Shaping a Nanobody Against a Ubiquitin Mut7-C Domain, One Mutation at a Time

A phenylalanine in a short loop gives this target its most distinctive feature: an aromatic ring with a threonine on one side and a glutamate on the other. The target is the Ubiquitin Mut7-C domain-containing protein from Bacillota, and the sequence used may be one domain of a longer protein. The binder is a nanobody, a single antibody domain that reaches its target mostly through three variable loops, CDR1, CDR2 and CDR3.

Target sequence: MLITIELKGQLIWCVDKKKTIPIETFEGNLKDLIILLRLPESEIGMILVNQKKEPLSYCVKDNDHIIIVPVVGGG

Starting nanobody sequence: QVQLVESGGGLVQAGGSLRLSCAASGITVSDNYMAWYRQDPGKQRALVARILIDDSIGYDDSVKGRFTISRDNAKNTVHLQMNSLKPEDTAVYYCNAIVTYNFRAYWGQGTQVTVSS

Co-folded model of the target and the binder:
């Protein structure tokens, strides 16, 4: 039912400095999620779901903890 | 204040069509995640269709080819066109938004859809 999103580094500026975002009813893949968050795909280095790196095609599941890590040196 | 008001539900014969509408106030439907969920008695709400701010659309497999989600930005309304209805489509349908500025979920009151065989 609930997912938790943790943003690292400069990515927090894209979401009004929120570091941790709970989202209650989201359904979709990680690409859909970054669109919801208004994060530019070009600034994302990798995404961890429950401490495992996953591609943008990964379908988000209830209770996922998602960490979005920016590109190194990009920005 | 964010409000979502569903309409267009009702009783229909199998094979028929209904068009659900979700009128939004306090948000702009083109700027936010918008979705339709359904709830069967005794079950959790399940996604039926959603539309993202880039207009990408997703459907539950059971409704693909039969249901169409759309926005009417001029009327600030989201629709669910439900064709080829089956008795299994009987449920309460809810409009949902995840609002970009606070990432909170908002729900309408629901509209009953009943499909008789």
């Amino acid at each position: 039912m609930l997912i938790t999103i943790e943003l690292k580094g400069q990515l927090i500026w894209c979401v009004d400095k929120k570091k941790t975002i709970p989202i209650e009813t989201f359904e979709g893949n990680l690409k859909d999620l970054i669109i919801l968050l208004r994060l530019p795909e070009s600034e994302i280095g990798m995404i961890l779901v429950n401490q495992k790196k996953e591609p943008l095609s990964y379908c988000v599941k209830d209770n996922d903890h998602i960490i979005i890590v920016p590109v190194v040196g990009g920005g | 204040q964010v409000q979502l008001v569903e309409s267009g539900g009702g009783l229909v014969q199998a094979g028929g069509s209904l068009r659900l509408s979700c009128a939004a106030s306090g948000i702009t439907v083109s700027d936010n995640y918008m979705a339709w969920y359904r709830q069967d008695p005794g079950k959790q709400r399940a996604l039926v269709a959603r539309i993202l701010i880039d207009d990408s659309i997703g459907y539950d497999d059971s409704v693909k080819g039969r249901f169409t989600i759309s926005r009417d930005n001029a009327k600030n309304t989201v629709h669910l066109q439900m064709n080829s209805l089956k008795p299994e489509d009987t449920a309460v349908y809810y409009c949902n938004a995840i609002v970009t500025y606070n990432f909170r979920a908002y729900w309408g009151q629901g509209t009953q859809v009943t499909v008789s065989s």

Residues are counted sequentially along each chain, so the nanobody numbers do not follow an antibody numbering scheme. The distinctive ring is the target's Phe26. Its loop, Thr25 to Gly28, follows a strand running from Ile21 to Glu24, and a nearby helix carries Asp32, Ile35, Leu36 and Leu37, with Arg38 just beyond. The area therefore mixes greasy side chains with charges of both signs. The structures and the binding effects described here are all computed estimates, and only experiments could confirm them. The starting nanobody has no reliably modelled placement on the target, so its contacts cannot be described. Each variant is compared with the current lead, which at first is this starting design.

The first variant carries Arg50Tyr in CDR2, exchanging a long, positively charged side chain for an aromatic one. What Arg50 touches in the starting design is unknown. The mutation is predicted to destabilize the complex, so the starting design remains the current lead. The variant has no dependable placement either, and the contacts cannot say why it falls behind.

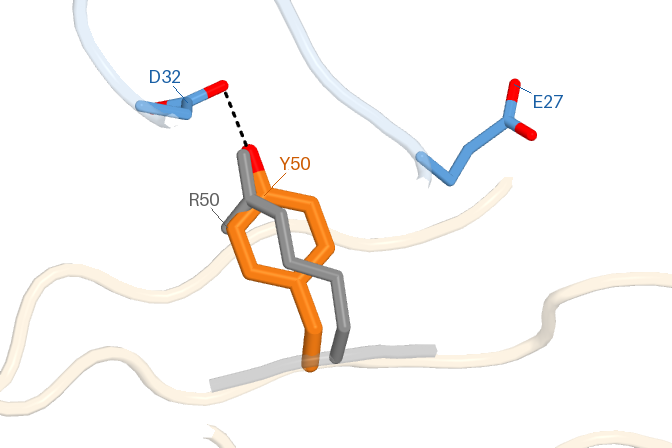
Arg50Tyr in close-up, with the old side chain in gray, the new one in orange, and the target's Glu27 and Asp32 in blue. Dashes in these pictures mark polar contacts in a single prediction; some don't hold up in repeat predictions, and the text doesn't count them.

Next comes Tyr101Gln in CDR3, which replaces an aromatic ring with a flexible, uncharged polar chain. Again, the old residue has no contacts that can be trusted. This mutation is predicted to leave the stability of the complex about the same, and the current lead does not change. With both placements uncertain, the result says little about what position 101 does.

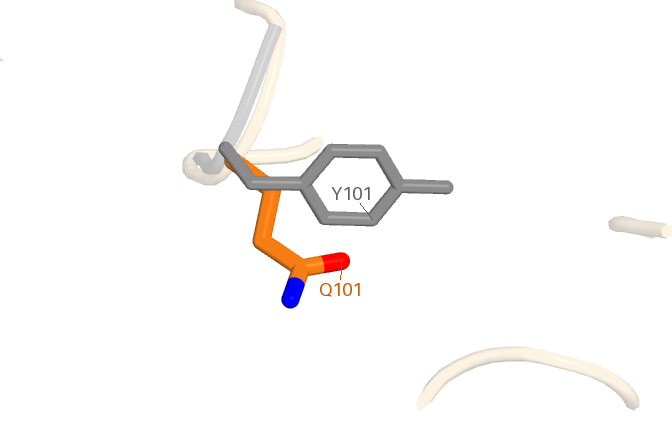
Tyr101Gln in close-up; no target residue lies near enough to be drawn.

Ile98Gln, also in CDR3, trades a greasy branched side chain for a polar one. The contacts of Ile98 are not yet defined. The complex is predicted to be destabilized, and the lead stays as it was. Losing a hydrophobic side chain may be the cause, but no reliable contacts are available to support that idea.

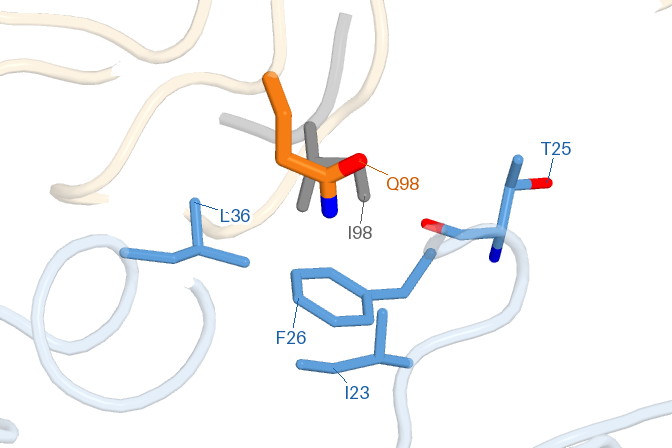
Ile98Gln in close-up, with the target's Ile23, Thr25, Phe26 and Leu36.

Two positions further along CDR3, Thr100Asn puts an amide where a small hydroxyl-bearing side chain was. Thr100 has no established contact. Here the mutation is predicted to stabilize the complex greatly, and the variant becomes the current lead. It also brings the first confident placement, in which Asn100 rests against the target's Arg38. The larger polar side chain probably suits this charged neighbor, though one contact may not account for so large a gain.

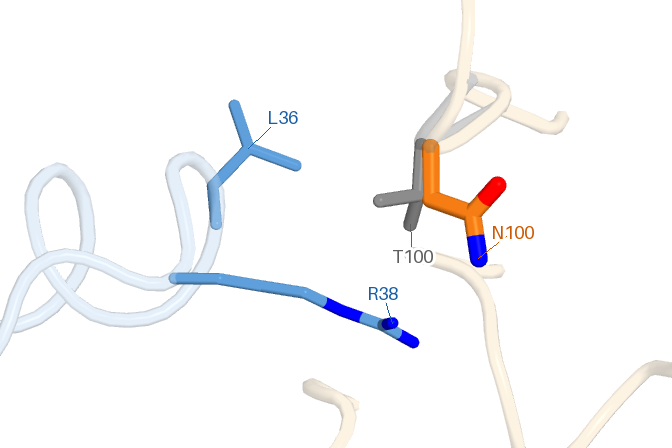
Thr100Asn in close-up, with the target's Leu36 and Arg38.

With a placement to work from, contacts can now be read. In CDR2, Ile53 packs against the target's Ile35 and Arg38, and Ile53Asp replaces it with a short, negatively charged side chain. A severe destabilization is predicted, so the Asn100 design stays in the lead. The variant loses its confident placement. Aspartate could in principle attract Arg38, so the likelier problem is the loss of greasy contact with Ile35.

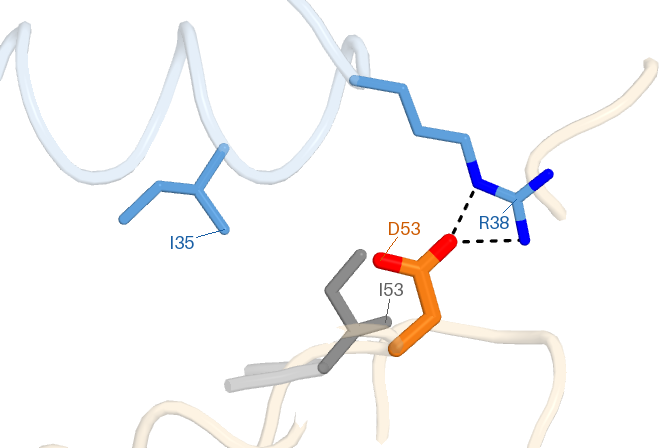
Ile53Asp in close-up, with the target's Ile35 and Arg38.

Tyr33 in CDR1 lies against the target's Phe26 and Leu36, and its side chain also hydrogen-bonds to the backbone of Glu27. Tyr33Leu keeps a hydrophobic side chain but removes the ring and hydroxyl. It is predicted to destabilize the complex, and the lead is retained. Leu33 still packs on Phe26 and Leu36 but cannot make the hydrogen bond, which is a plausible reason for the loss. Elsewhere, Arg50 loses its hydrogen bond to the Glu27 backbone, Ile53 its packing on Ile35, and Asn96 its hydrogen bond to Thr25.

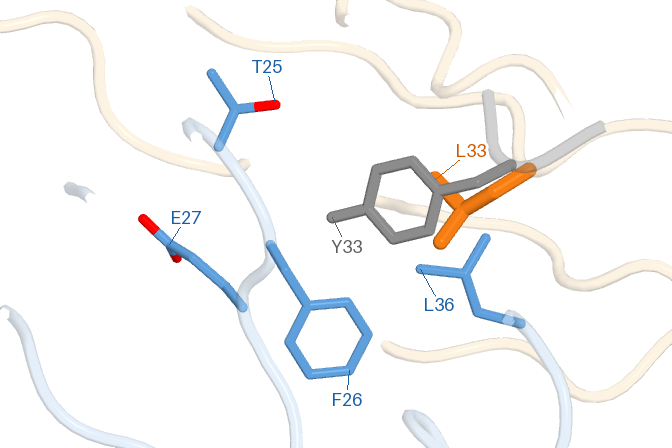
Tyr33Leu in close-up, with the target's Thr25, Phe26, Glu27 and Leu36.

Position 50 can now be examined with its contacts visible. Arg50 forms a salt bridge with the target's Asp32 and a side-chain hydrogen bond to the backbone of Glu27. Arg50Ser substitutes a short, neutral side chain. The variant is predicted to be strongly destabilizing and is not carried forward. No confident placement survives, and the likely reason is that serine has no positive charge with which to answer Asp32.

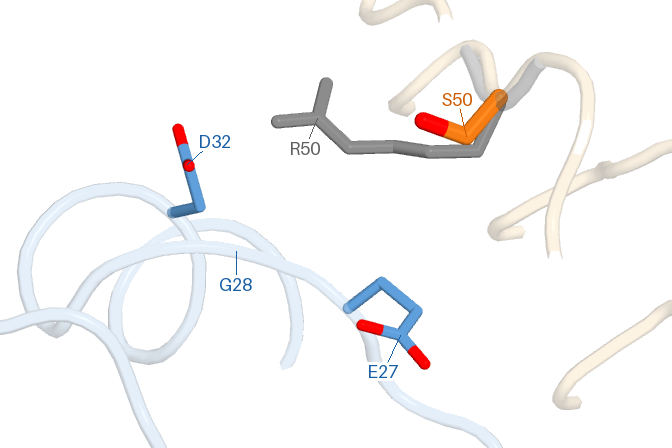
Arg50Ser in close-up, laid onto the earlier design's pose, with the target's Glu27, Gly28 and Asp32.

Back at position 33, Tyr33Asn swaps the ring for a compact amide. As before, Tyr33 is packed on Phe26 and Leu36 and bonded to the Glu27 backbone. Much weaker binding is the prediction: the mutation is expected to destabilize the complex severely, and the lead stands. The placement is no longer reliable, probably because a small polar side chain cannot replace the greasy packing of the ring.

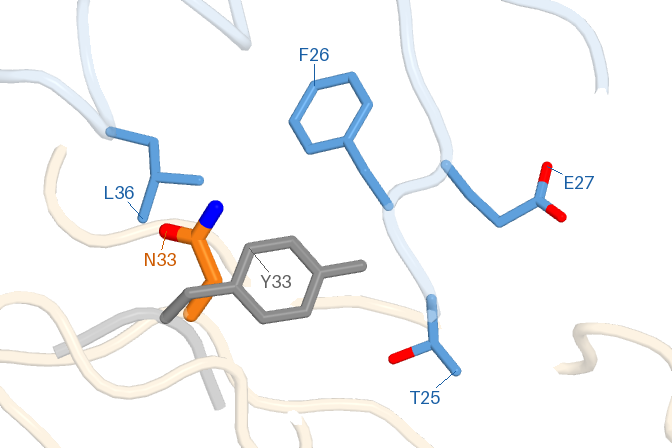
Tyr33Asn in close-up, with the target's Thr25, Phe26, Glu27 and Leu36.

Tyr33Ser goes smaller still at the same place, keeping a hydroxyl but no ring to set against Phe26 and Leu36. This too is predicted to destabilize the complex by a large margin, leaving the current lead untouched. Serine yields no confident placement. A hydroxyl alone, without the bulk of the tyrosine, appears not to be enough.

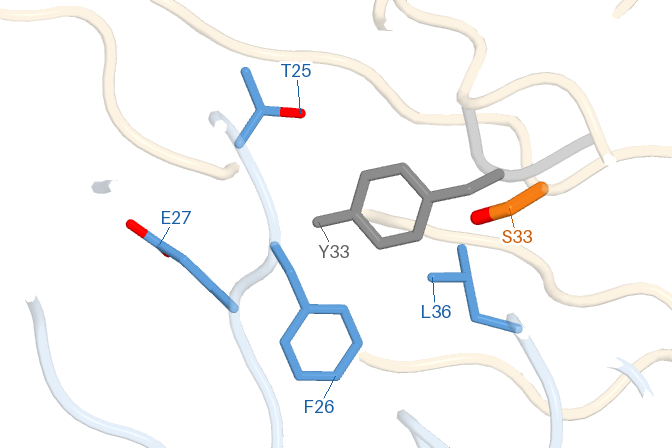
Tyr33Ser in close-up, with the target's Thr25, Phe26, Glu27 and Leu36.

Tyr33Asp places a negative charge where the tyrosine meets Phe26, Leu36 and the Glu27 backbone. The complex is predicted to be strongly destabilized, and the variant is set aside. Once more the confident placement disappears. Aspartate lacks the ring's hydrophobic surface, as asparagine and serine do, and that shared lack is the simplest explanation for all three.

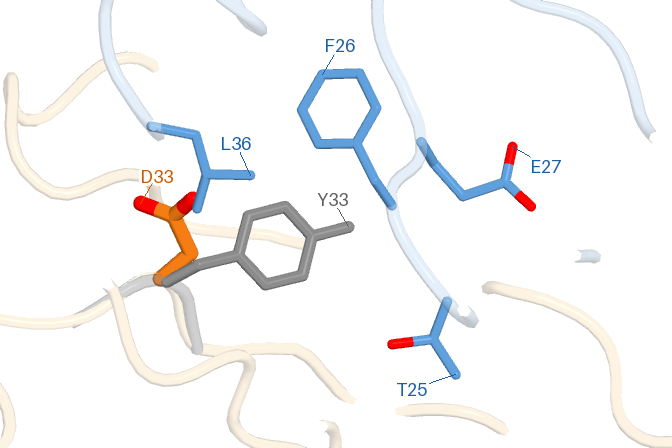
Tyr33Asp in close-up, laid onto the earlier design's pose, with the target's Thr25, Phe26, Glu27 and Leu36.

Attention moves to Leu52 in CDR2, which packs against the target's Asp32 and Ile35. Leu52Asn exchanges this greasy side chain for a polar one of similar size. The mutation is predicted to stabilize the complex greatly, and the double mutant, with Asn52 and Asn100, becomes the current lead. Asn52 hydrogen-bonds through its side chain to the backbone of Asp32, a polar partnership that probably suits this spot better than leucine did. Other contacts appear as well: Tyr37 and Asn96 now pack on Thr25, and Ile53 on Leu36.

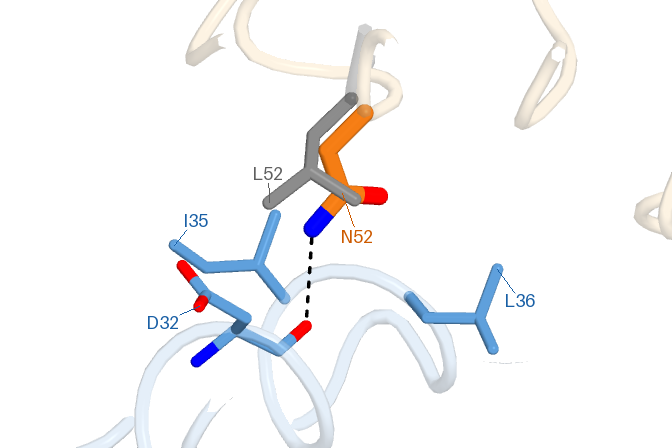
Leu52Asn in close-up, with the target's Asp32, Ile35 and Leu36.

In this new lead, Ile53 packs on the target's Ile35, Leu36 and Arg38. Ile53Gln tests a longer, polar side chain there. It is predicted to destabilize the complex, so isoleucine is kept. Gln53 still packs on Ile35 and gains a hydrogen bond to the Leu36 backbone, but its packing on Leu36 and Arg38 is gone. The new bond seemingly does not repay the lost hydrophobic contact. Tyr33 also loses a hydrogen bond to the Thr25 backbone, and Asn96 its packing on Thr25.

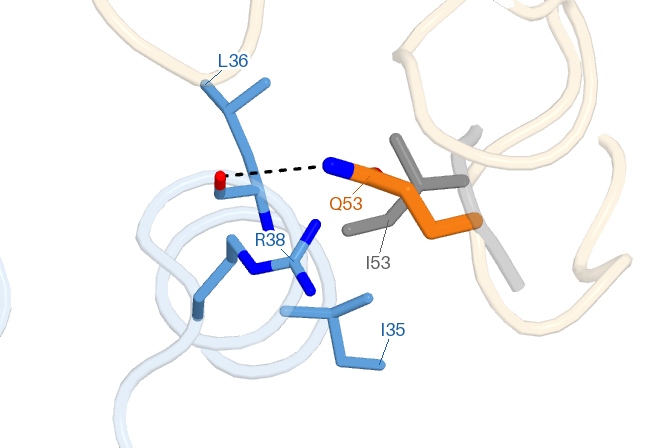
Ile53Gln in close-up, with the target's Ile35, Leu36 and Arg38.

Arg50Asn returns to the residue that bridges to Asp32 and hydrogen-bonds to the Glu27 backbone, this time offering a neutral amide. A large destabilization is predicted, and the lead is unchanged. The variant has no confident placement. Asparagine is polar but uncharged, so the missing salt bridge is again the likely cause.

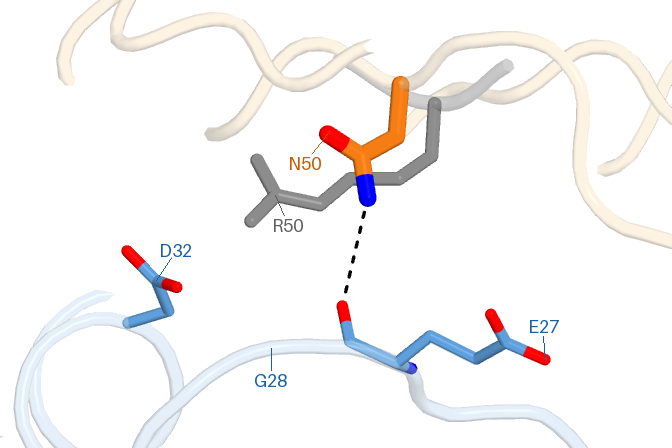
Arg50Asn in close-up, with the target's Glu27, Gly28 and Asp32.

In CDR3, Asn96 both packs on the target's Thr25 and hydrogen-bonds to it. Asn96Ser shortens that side chain while keeping it polar. The variant is predicted to destabilize the complex, and Asn96 stays. Ser96 holds no lasting contact with the target, perhaps because it is too short to reach. Tyr33 loses its hydrogen bond to the Thr25 backbone as well, while Phe103 gains packing on Leu36 that does not make up the difference.

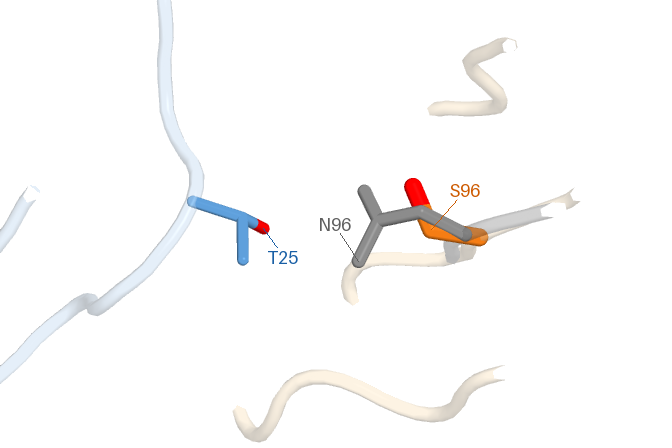
Asn96Ser in close-up, with the target's Thr25.

Asn52Asp changes the recently introduced asparagine, bonded to the backbone of Asp32, into its negatively charged near twin. The complex is predicted to be destabilized severely, and Asn52 remains in the lead. No confident placement is left. The two side chains are almost the same size, so repulsion between the new charge and the target's Asp32 is a reasonable suspect.

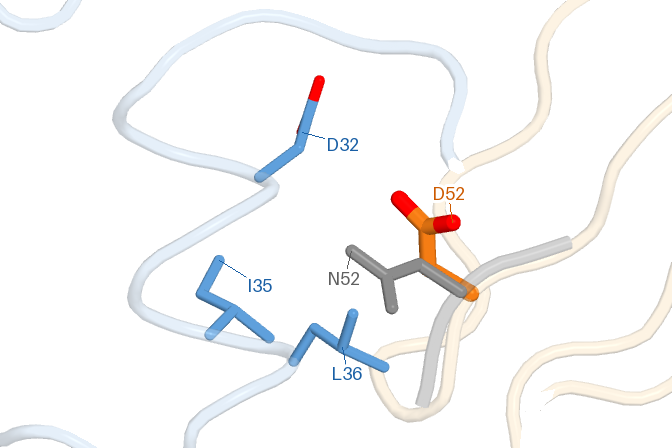
Asn52Asp in close-up, laid onto the earlier design's pose, with the target's Asp32, Ile35 and Leu36.

Gly58, near the end of CDR2, has no side chain and no steady contact with the target. Gly58Lys adds a long, positively charged one. The mutation is predicted to stabilize the complex, a plain gain, and this triple mutant becomes the current lead. Lys58 packs on the target's Glu27 and forms a salt bridge with it, so the pairing of opposite charges probably explains the improvement.

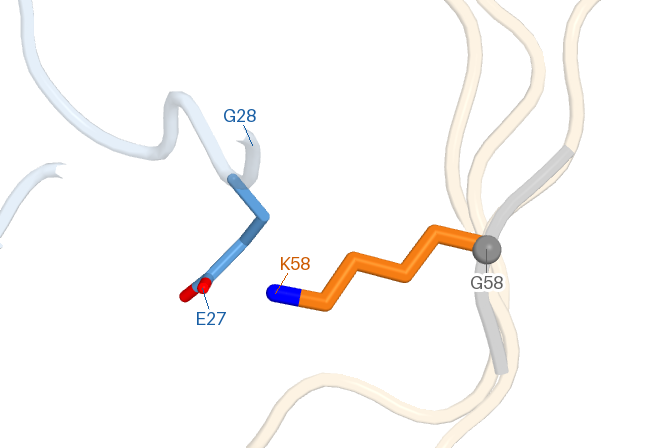
Gly58Lys in close-up, with the target's Glu27 and Gly28.

Tyr33 now hydrogen-bonds to the backbones of Thr25 and Glu27 while packing on Phe26 and Leu36. Tyr33Arg supplies length and positive charge in place of the ring. It is predicted to destabilize the complex strongly, and the lead is kept. Arg33 retains only the hydrogen bond to the Thr25 backbone; the lost packing on Phe26 and Leu36 is the likely reason. Around it, Arg50 drops its bond to the Glu27 backbone and Ile53 its packing on Leu36. Asn52 bonds to the side chain of Asp32 instead of its backbone, and Phe103 gains contact with Leu36.

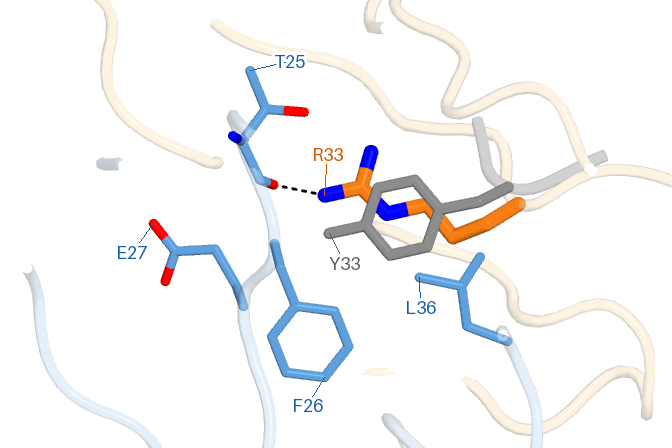
Tyr33Arg in close-up, with the target's Thr25, Phe26, Glu27 and Leu36.

Asn52Lys replaces the side chain that bonds to the Asp32 backbone with a long, positively charged one. Severe destabilization is the prediction, and asparagine stays. The confident placement is lost. A positive charge beside Asp32 might look attractive, so charge does not explain this result; lysine's greater length may be what fits poorly.

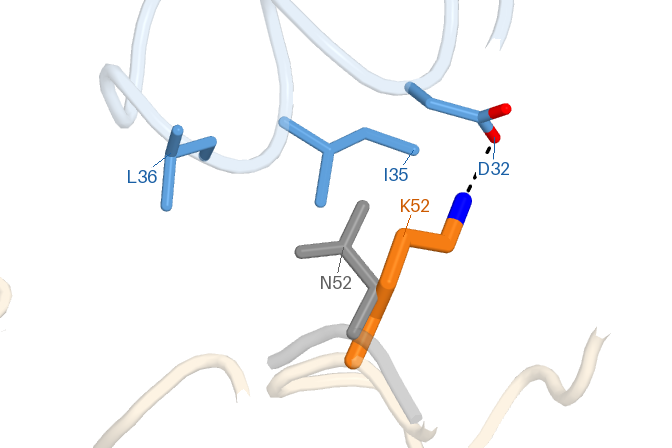
Asn52Lys in close-up, with the target's Asp32, Ile35 and Leu36.

Asn52Tyr puts a large aromatic ring at the same position, again at the expense of the bond to the Asp32 backbone. The variant is predicted to destabilize the complex greatly, and the current lead is unchanged. It has no confident placement, and the bulk of the ring is a plausible cause.

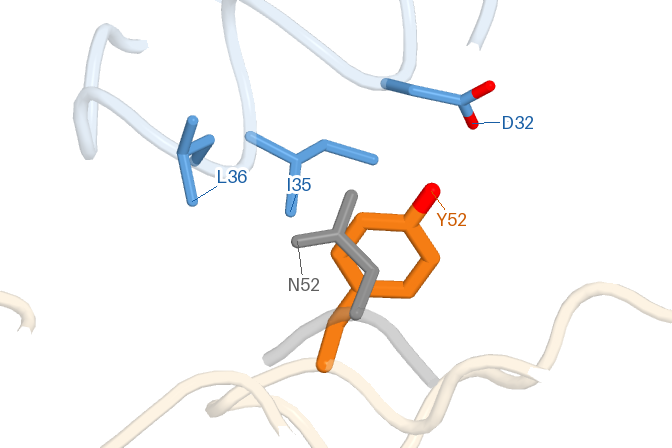
Asn52Tyr in close-up, with the target's Asp32, Ile35 and Leu36.

This was the last variant. The best design overall is the triple mutant with Thr100Asn, Leu52Asn and Gly58Lys, predicted to form a far more stable complex than the starting nanobody.

Final nanobody sequence: QVQLVESGGGLVQAGGSLRLSCAASGITVSDNYMAWYRQDPGKQRALVARINIDDSIKYDDSVKGRFTISRDNAKNTVHLQMNSLKPEDTAVYYCNAIVNYNFRAYWGQGTQVTVSS

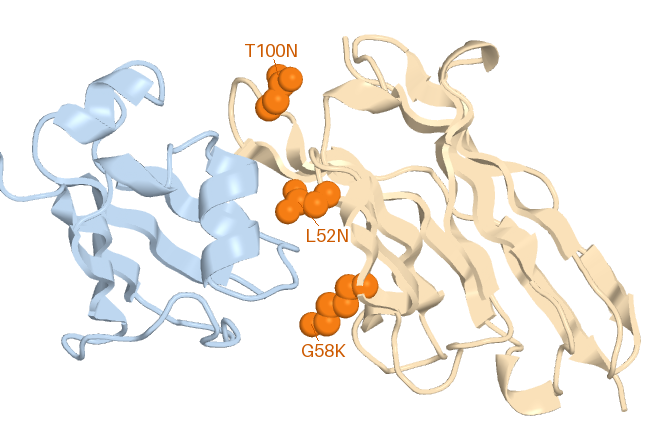
The whole final complex, with the target in pale blue, the nanobody in pale orange, and the side chains that differ from the start shown as orange spheres.

What does this target want from a binder? The predictions favor a greasy center ringed by well-matched polar and charged contacts. At the center, nanobody position 33 calls for an aromatic side chain that can also hydrogen-bond: tyrosine covers Phe26 and Leu36 and reaches the loop backbone. Leucine keeps the packing and is predicted to lose less than the small polar, negative or arginine replacements. Position 53 favors a hydrophobic side chain against Ile35, Leu36 and Arg38; glutamine is a poorer substitute and aspartate far worse. In the final model, Ile98 adds packing on Phe26 and Leu36, and Phe103 fills a pocket of contacts with Val15, Ile21, Ile23 and Leu37, although Phe103 was never varied.

Around that center, charge has to match. Arginine at position 50 answers Asp32, and every replacement tried there is predicted to be worse, though the tyrosine result comes from a design without a clear placement. Lysine at position 58 answers Glu27. Position 52 favors a compact, neutral, polar side chain beside Asp32: asparagine is predicted to outperform leucine, aspartate, lysine and tyrosine. Position 96 favors asparagine over serine for reaching Thr25, and position 100 favors asparagine over threonine near Arg38, though the reason for that large gain is less certain.

What the predictions advise against is equally clear: small or charged side chains facing Phe26 and Leu36, a negative charge beside Asp32, and long or bulky groups at position 52. A new hydrogen bond is not automatically worth the hydrophobic packing it replaces.